# Design review: a minibinder against PhoP

The target is the virulence transcriptional regulatory protein PhoP from Oceanospirillales. The site is a mostly helical surface where exposed hydrophobic side chains lie among charged ones.

Target sequence: MHIAIVEDNPDLRTELEYLLTHSGYTVTAVSTAADFYRCLNAADGGIDVVLLDLGLPDEDGLSVARKIKGIPGMVVIMLTARGHLKDRVDGLESGADAYLTKPVNVMELIAVIESVTRRVRVERGVNQPAGVADQFSIDSSGRRLFLPDGNTVSLTRSEGVVIKVLSGYGMETVSRRSISEALGQDYMHYDERRLEAIISRLRKKLRESYPEMEVIKAARGIGYQLLVPVEQV

The starting design is an 82-residue minibinder: HYPPRRYSAEELIKQLREMADIFQEYLGMYEDAVSFLRRIRFLFKSEEDAREFIREFYRIMYGVEEDEEGEEDVEEFVEEVL

Computed backbone of the complex, before any changes:
């Protein structure tokens, strides 16, 4: 995640850059609106979040927010002085997604960034297939499962094979033998314990990532089935 | 050269309690809470301070009973974050 800091106070700018870099973000820090626009145009790699001071030396921060309002997937967080708390509503109408009051608390800053970016991605559908709110899908490599809430689950190769096989039968029960054959075992050498271990880890991973319901059900003595449709993309 | 500023659990727990409404508003989703806690790990003086903060974070955010089952849930959360 790439964060731009637009703040003319050198001490605050350096502090924010330090904190966000050590939090694991990629950071670009500039002191003026003009420098921000230059970075925005040059950085074709996309800025995900802008921390934008209201009191910039060359342009009003609200004016900057209005100009970048339509950029897809960009989150705008305003940095305000204490005396501007009453302008919260006006700032949201300008295209800001959130406000932080100076002095900036590091835990509040990170909490707002994580929450607002997730909310904006869900609301705007950035990096998601359109119109499928309750859809599970698996990528062509079998390495990522996309959940209905917009989260993703990383899969091992074996876990991806299992989900792809189950999805190919819709939500019908698939025999242990059929699943084992997809994992590259022949009928003479398959080991039910290997399949059980893969399924157990996969079910635990899914339970932790999507606790709302079971995704895979065991049909005792027969095999396994999906309880939800999974689209192969 | 500035040394990295690091905090005790007590210092950050105090801030968490003072700002609990803000954190409950923004970090109500389990995944946001886990991601947030991982991002702030650099703030702690030690792993033990981080563990103490994460335990108290879970208790404040989710209202856990002080019994054996509640403590198991708290420790499972700590291990997931770390």
């Amino acid at each position: 995640m790439h964060i731009a800091i637009v703040e003319d106070n050198p001490d605050l700018r350096t502090e924010l850059e330090y904190l966000l870099t050590h939090s694991g973000y990629t950071v670009t820090a500039v002191s003026t609106a003009a420098d921000f626009y230059r970075c925005l145009n040059a950085a074709d790699g996309g800025i995900d979040v802008v921390l934008l001071d209201l009191g910039l030396p060359d342009e009003d921060g609200l004016s900057v927010a209005r100009k970048i309002k339509g950029i897809p997937g960009m989150v705008v967080i305003m940095l305000t002085a204490r005396g501007h708390l009453k302008d919260r509503v006006d700032g949201l109408e300008s295209g800001a997604d959130a406000y932080l009051t100076k002095p900036v608390n590091v835990m509040e800053l990170i909490a707002v960034i994580e929450s607002v970016t997730r909310r904006v991605r869900v609301e705007r559908g950035v990096n998601q297939p359109a119109g499928v709110a309750d859809q599970f899908s698996i990528d062509s490599s079998g390495r990522r499962l996309f959940l209905p809430d917009g989260n993703t689950v990383s899969l091992t190769r074996s876990e991806g094979v299992v989900i792809k096989v189950l999805s190919g039968y819709g939500m019908e029960t698939v025999s242990r033998r059929s699943i084992s054959e997809a994992l590259g075992q022949d009928y003479m050498h398959y080991d039910e314990r290997r399949l059980e271990a893969i399924i157990s880890r996969l079910r635990k991973k899914l339970r932790e990532s999507y606790p709302e319901m079971e995704v895979i059900k065991a049909a005792r003595g027969i095999g396994y089935q999906l309880l939800v449709p999974v689209e192969q993309v | 050269h500035y040394p990295p500023r690091r905090y005790s659990a007590e210092e950050l727990i105090k801030q968490l309690r003072e700002m609990a409404d803000i954190f409950q508003e923004y970090l109500g989703m389990y995944e946001d809470a886990v991601s947030f806690l991982r991002r702030i790990r650099f703030l702690f003086k030690s792993e033990e301070d981080a563990r103490e903060f994460i335990r108290e974070f879970y208790r404040i955010m989710y209202g856990v009973e002080e019994d054996e089952e509640g403590e198991e849930d708290v420790e499972e959360f700590v291990e997931e974050v770390l």

All structures here are computed rather than measured, as is every judgment of whether a change helps, harms or preserves binding.

In the starting model, binder helices 1 and 2 cover the target's Met107, Ile110 and Ala111, with polar contacts to its Asn105, Glu114 and Arg118 around them. Each mutant is made from, and compared with, the working design, meaning the best so far. Substitutions always refer to the binder.

## 1. Y26W/F36L

As far as predicted binding goes, Y26W/F36L is detrimental. In helix 1, Trp26 keeps the tyrosine's contact with target Val112 and its backbone hydrogen bond to Ser115, but trades Ala111 for Ala98 and Val116. In helix 2, Leu36 still meets the target's Met107 and Ile110 but, unlike phenylalanine, misses Ala111. Small gains elsewhere do not compensate. Poorer coverage of Ala111 is a plausible cause, though neither substitution can be blamed alone.

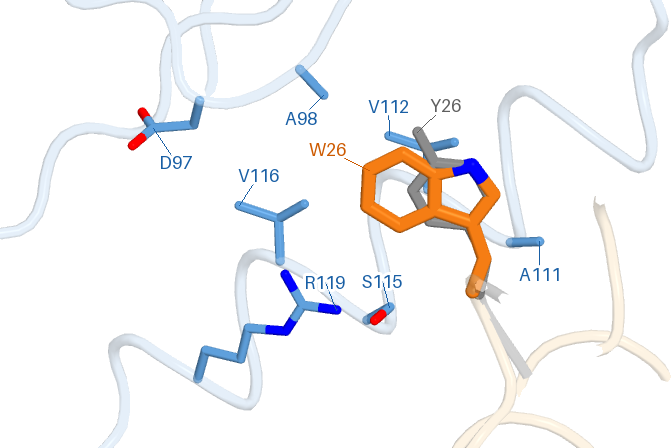
Y26W near target Ala98, Ala111, Val112, Ser115 and Val116, with the old side chain gray, the new one orange and target residues blue. Dashes in these pictures mark polar contacts in a single prediction; some don't hold up in repeat predictions, and the text doesn't count them.

## 2. L27T/E31Y

From what the model says, L27T/E31Y likely diminishes binding. Thr27, in the loop after helix 1, touches target Ala111 as leucine did. Glu31 of helix 2 only grazed target Arg118, whereas Tyr31 lies against Arg118 and Lys204 and hydrogen-bonds to Arg118 and Ser200. The added contacts do not explain the decline. Losing a hydrophobic leucine or a negative charge near arginine might outweigh them.

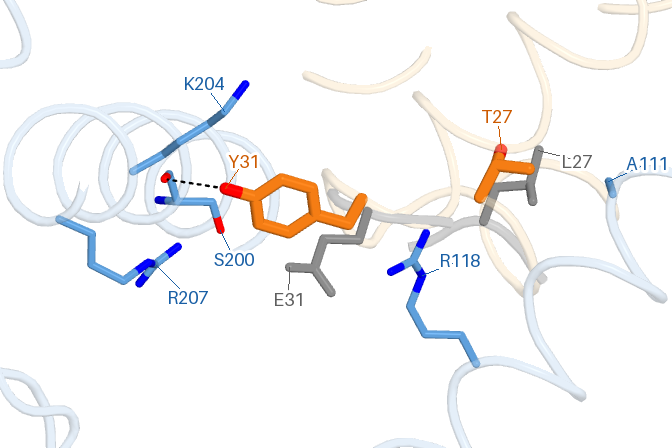
L27T and E31Y with target Ala111, Arg118, Ser200 and Lys204.

## 3. G70D

Once G70D is made, the modelled interaction with the target is undermined. Gly70, in helix 4, has no lasting target contact, while aspartate forms salt bridges with target Arg157 and Arg194. Binder Glu76 also pairs with target Arg201. These contacts look favorable and leave the result unexplained, although exposed salt bridges often return little after the cost of shedding water.

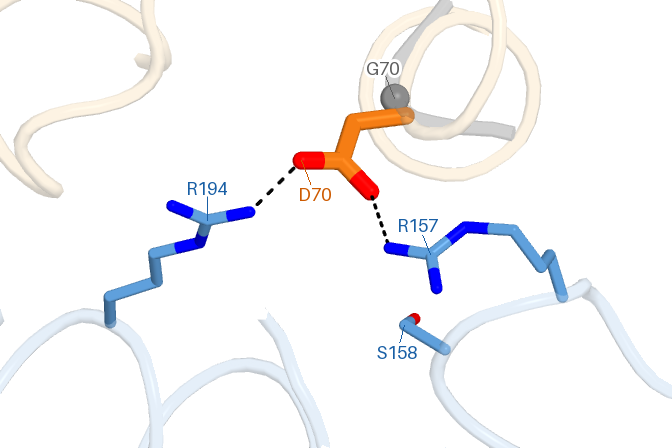
G70D beside target Arg157, Ser158 and Arg194.

## 4. F36H

For binding to the target, F36H is predicted to be very harmful. Phe36 covers the target's Met107, Ile110 and Ala111, and with histidine the binder can no longer be placed reliably. Histidine is also a flat ring, but its nitrogens need hydrogen-bond partners that these side chains cannot readily supply. The position probably requires hydrophobicity as well as shape.

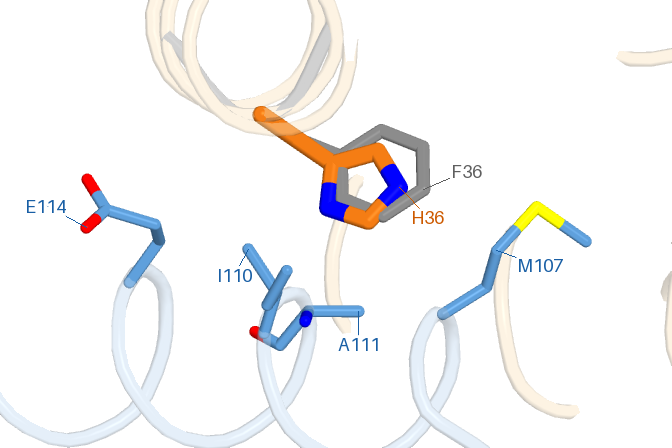
F36H overlaid near target Met107, Ile110, Ala111 and Glu114.

## 5. L12M/L27M

Mutant L12M/L27M is computed to be affinity-lowering. Leu12, in helix 1, rests against target Met107, and Leu27 against Ala111. The mutant's placement is too uncertain to describe its contacts. Methionine remains hydrophobic but is unbranched and more flexible, so it may fit less snugly at either position or both.

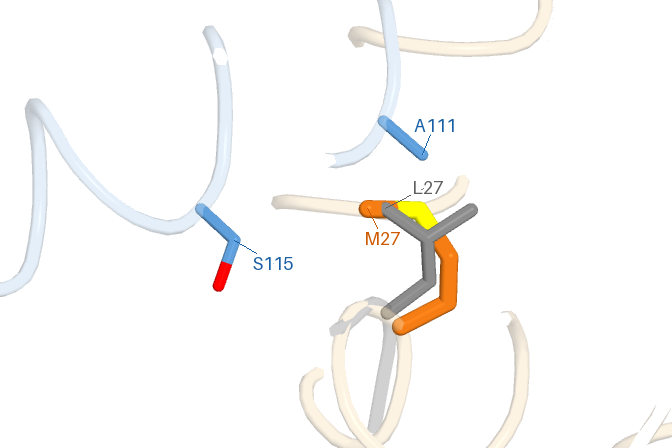
L27M overlaid near target Ala111 and Ser115.

## 6. D32V

As far as binding in the model goes, D32V is beneficial. Asp32, in helix 2, forms a salt bridge with target Arg118. Valine gives that up, stays against Arg118 and adds contact with the target's Glu114 and Ser115. It probably suits the carbon-rich portions of these side chains, and it removes a negative charge near Glu114. D32V enters the working design.

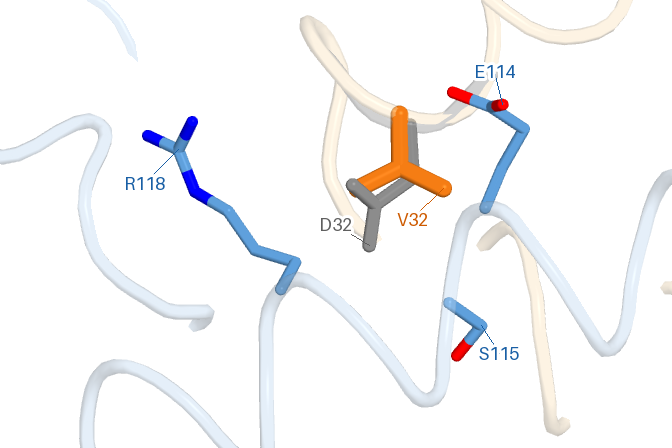
D32V with target Glu114, Ser115 and Arg118.

## 7. L43Y

According to the model, L43Y likely diminishes binding severely. Leu43, in helix 2, makes a hydrophobic contact with target Val106, and the tyrosine mutant yields no trustworthy complex. A longer, rigid ring tipped with a hydroxyl may not fit the space that leucine occupies.

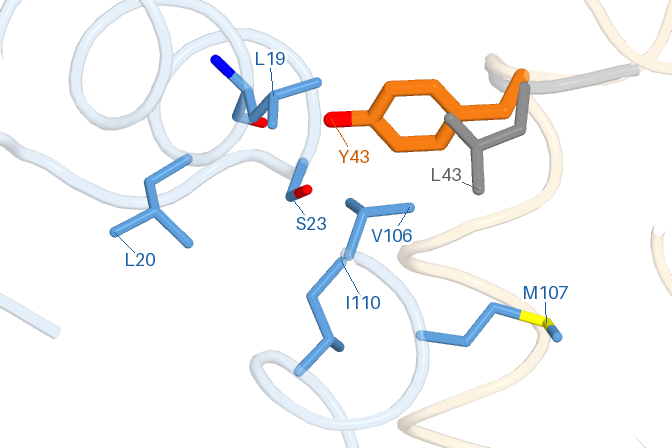
L43Y overlaid near target Leu19, Leu20, Val106, Met107 and Ile110.

## 8. M19S/F23L

With M19S/F23L in place, the predicted interaction is weakened. Both positions lie in helix 1. Ser19 gains a hydrogen bond to target Glu108 but loses methionine's contact with Asn105. Leu23 reaches only Met107 on the target, where phenylalanine also covered Glu108 and Ala111.

Binder Leu12 also leaves target Met107, and binder Gln15 loses its hydrogen bond to target Asn105. Shrinking both side chains seems to loosen this stretch of helix, though their shares cannot be separated.

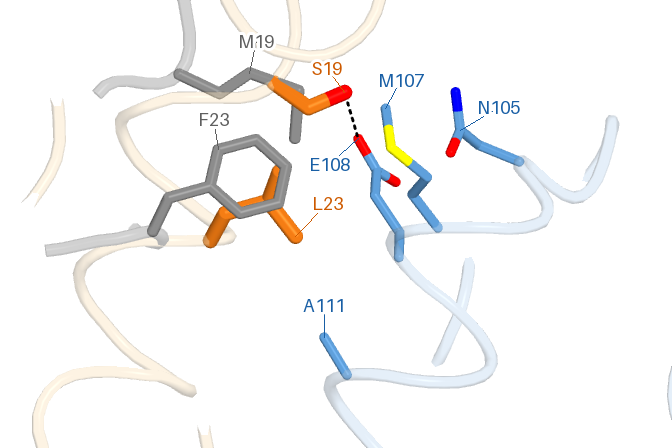
M19S and F23L with target Asn105, Met107, Glu108 and Ala111.

## 9. E31D

For target binding, E31D is expected to be beneficial. In the working design, which now has Val32, Glu31 forms a salt bridge with target Arg118. Aspartate keeps that bridge, so the contacts alone do not explain the gain. A shorter side chain may lose less freedom on pairing, or better suit this early position in helix 2. E31D is carried forward.

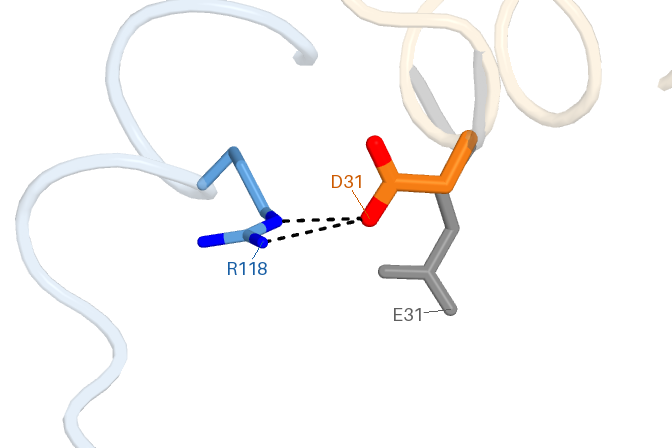
E31D beside target Arg118.

## 10. P3A

Mutant P3A is predicted to be affinity-preserving. Pro3, in the N-terminal loop, only brushes target Tyr18, and alanine makes no persistent contact. Neither that touch nor proline's rigidity appears to matter much. The working design keeps Pro3.

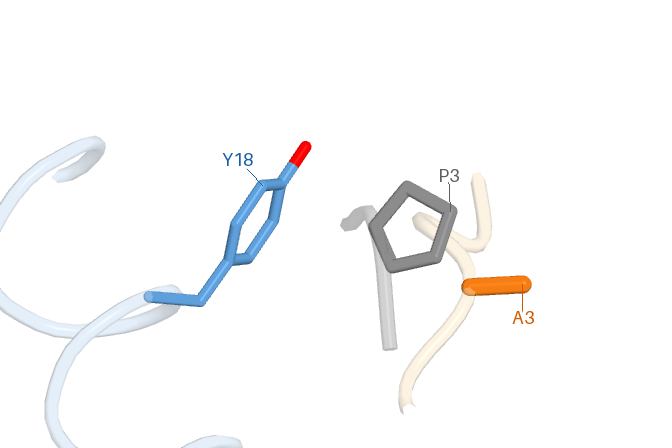
P3A near target Tyr18.

## 11. P3L

As far as computed binding goes, P3L is neutral. Leucine also fails to settle against the target, although neighboring binder Tyr2 picks up target Thr14. With small and large replacements behaving alike, position 3 seems peripheral. The substitution is not retained.

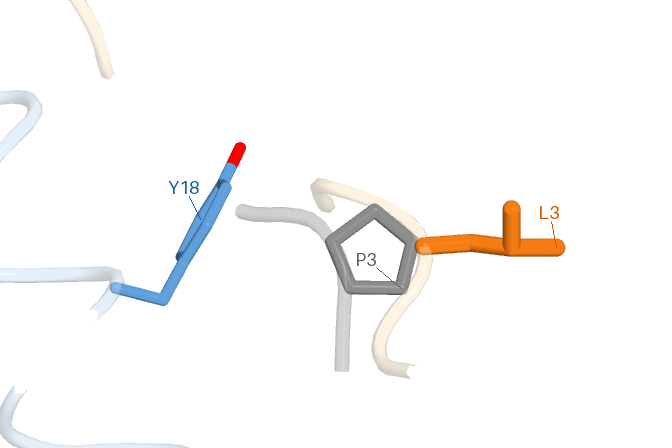
P3L near target Tyr18.

## 12. M29H/F36R

From what the model says, M29H/F36R likely diminishes binding sharply. Met29, in the loop before helix 2, only skims the target's Arg118 and Glu196, while Phe36 sits on the hydrophobic patch. No dependable binding arrangement emerges for the mutant. A charge at the patch is the likelier culprit, given the result with F36H, but His29 may contribute.

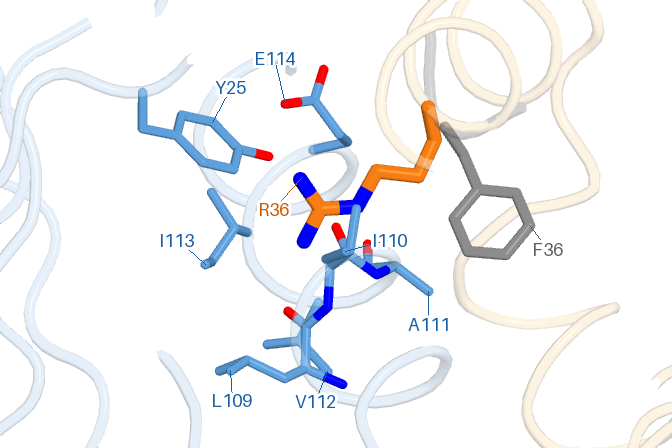
F36R overlaid near target Tyr25, Ile110, Ala111 and Glu114.

## 13. P4V

Once P4V is made, the modelled interaction is preserved at about the working design's level. Pro4, in the N-terminal loop, lies against the target's Tyr18 and His22, and valine retains only His22. The Tyr18 contact therefore looks dispensable. With no clear gain, Pro4 stays.

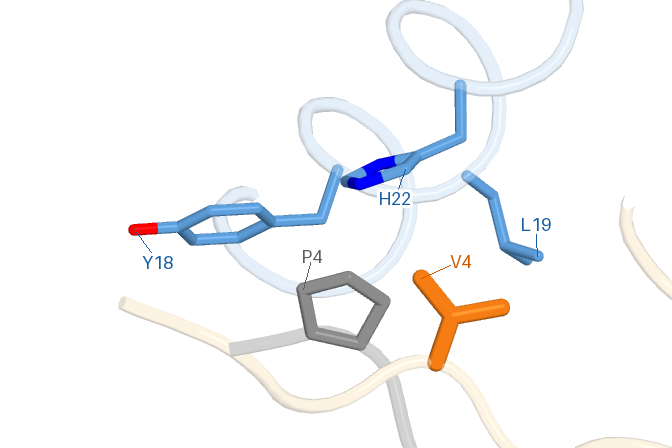
P4V with target Tyr18, Leu19 and His22.

## 14. V32D

For binding to the target, V32D is computed to be very harmful. Aspartate restores the salt bridge with target Arg118 but gives up valine's contacts with Glu114 and Ser115. It now also adjoins binder Asp31, so crowded negative charges may add to the cost. The comparison has favored valine in both directions, suggesting that close nonpolar contact is worth more here than an ion pair.

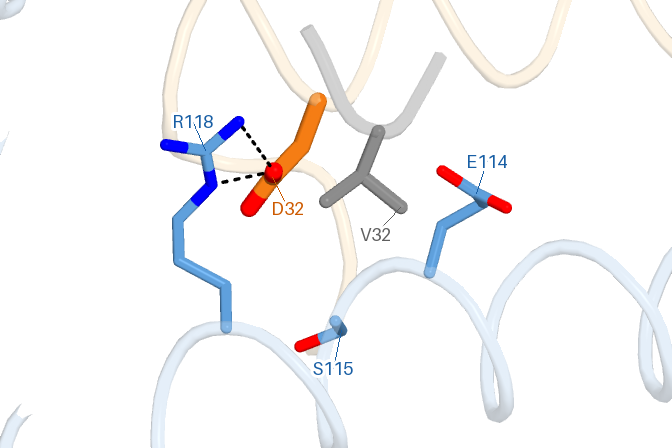
V32D with target Glu114, Ser115 and Arg118.

## 15. R39Y

Mutant R39Y is predicted to be affinity-lowering. Arg39, in helix 2, stretches along the target's Tyr25 and Ile110, hydrogen-bonds to the backbone of its Ser23 and Gly24, and forms a salt bridge with its Glu114. Tyrosine covers much the same surface and has a backbone hydrogen bond with Ser23, but loses the Gly24 bond and the salt bridge. Arginine's charged, hydrogen-donating tip probably makes the difference.

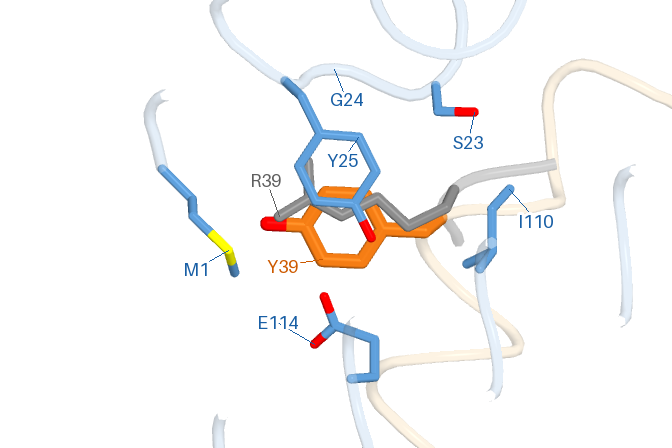
R39Y with target Ser23, Gly24, Tyr25, Ile110 and Glu114.

## 16. M29D/E76S

As far as predicted binding goes, M29D/E76S is beneficial. Met29 has only glancing contact with the target's Arg118 and Glu196. Glu76, in helix 4, touches the target's Thr156 and Arg201 and forms a salt bridge with its Lys205. Neither Asp29 nor Ser76 engages the target consistently, so direct contacts cannot account for the improvement. Aspartate may suit the loop, or helix 4 may settle more comfortably. Neither substitution is tested alone, and both join the working design.

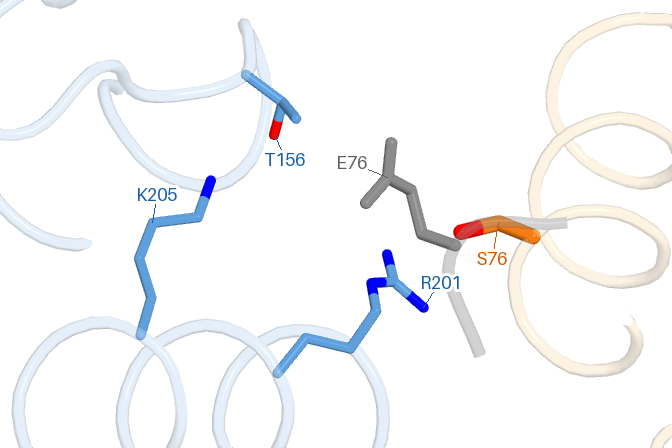
E76S near target Thr156, Arg201 and Lys205.

## 17. L27I

According to the model, L27I likely diminishes binding. Both isomers touch target Ala111, so the contacts offer no explanation. Isoleucine branches closer to the backbone, which may suit this loop less well. The mutants carrying threonine or methionine here also fared worse, but only this one isolates the position. Leu27 stays.

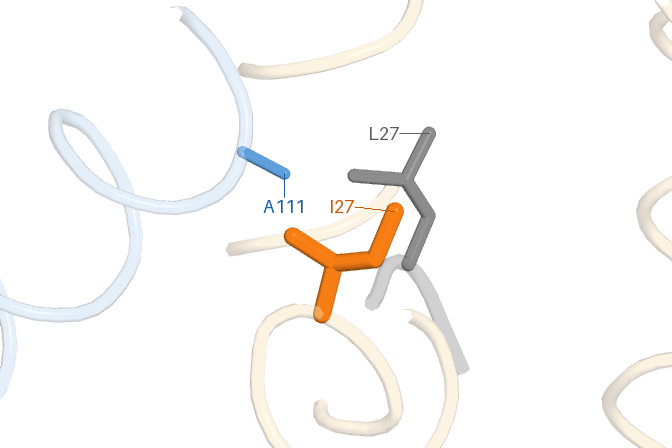
L27I beside target Ala111.

## The resulting design

The best design is mutant 16, which carries M29D/E31D/D32V/E76S relative to the start. It is predicted to bind far better than the starting design, and its interface is modelled with confidence.

Final sequence: HYPPRRYSAEELIKQLREMADIFQEYLGDYDVAVSFLRRIRFLFKSEEDAREFIREFYRIMYGVEEDEEGEEDVESFVEEVL

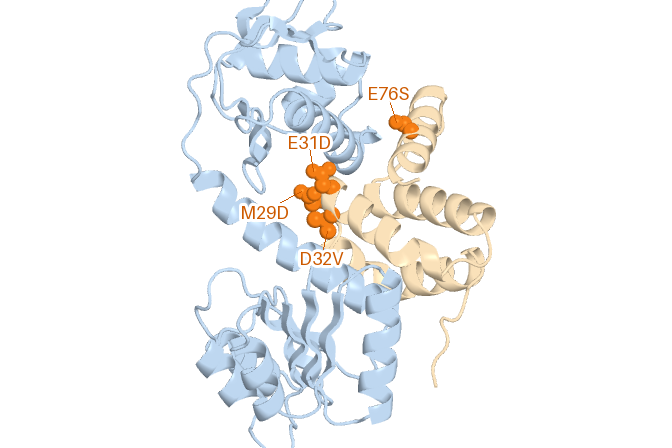
The whole final complex, with the target pale blue, the binder pale orange and side chains that differ from the start as orange spheres.

## What this target wants

The predictions favor close hydrophobic coverage of the target's Val106, Met107, Ile110 and Ala111. On the binder, that means phenylalanine at 36 and leucine at 27 and 43. Leu12, Met19, Phe23 and Tyr26 are also worth keeping, although each was changed only alongside another residue.

At the patch's edge, the predictions favor binder Arg39 to bridge target Glu114 and the backbone of Ser23 and Gly24. Target Arg118 is best served by a short acid at binder position 31 beside a nonpolar valine at 32. Asp29 and Ser76 are supported as a pair, and positions 3 and 4 tolerate the changes tried. In the final model, binder Glu69 and Asp73 also pair with target Arg194 and Arg201, but their value is untested.

The predictions argue against polar or charged side chains at 36, a bulky ring at 43, aspartate at 32 and shrinking 19 and 23 together. They also caution against adding peripheral salt bridges for their own sake, since those formed by Asp70 come with weaker predicted binding.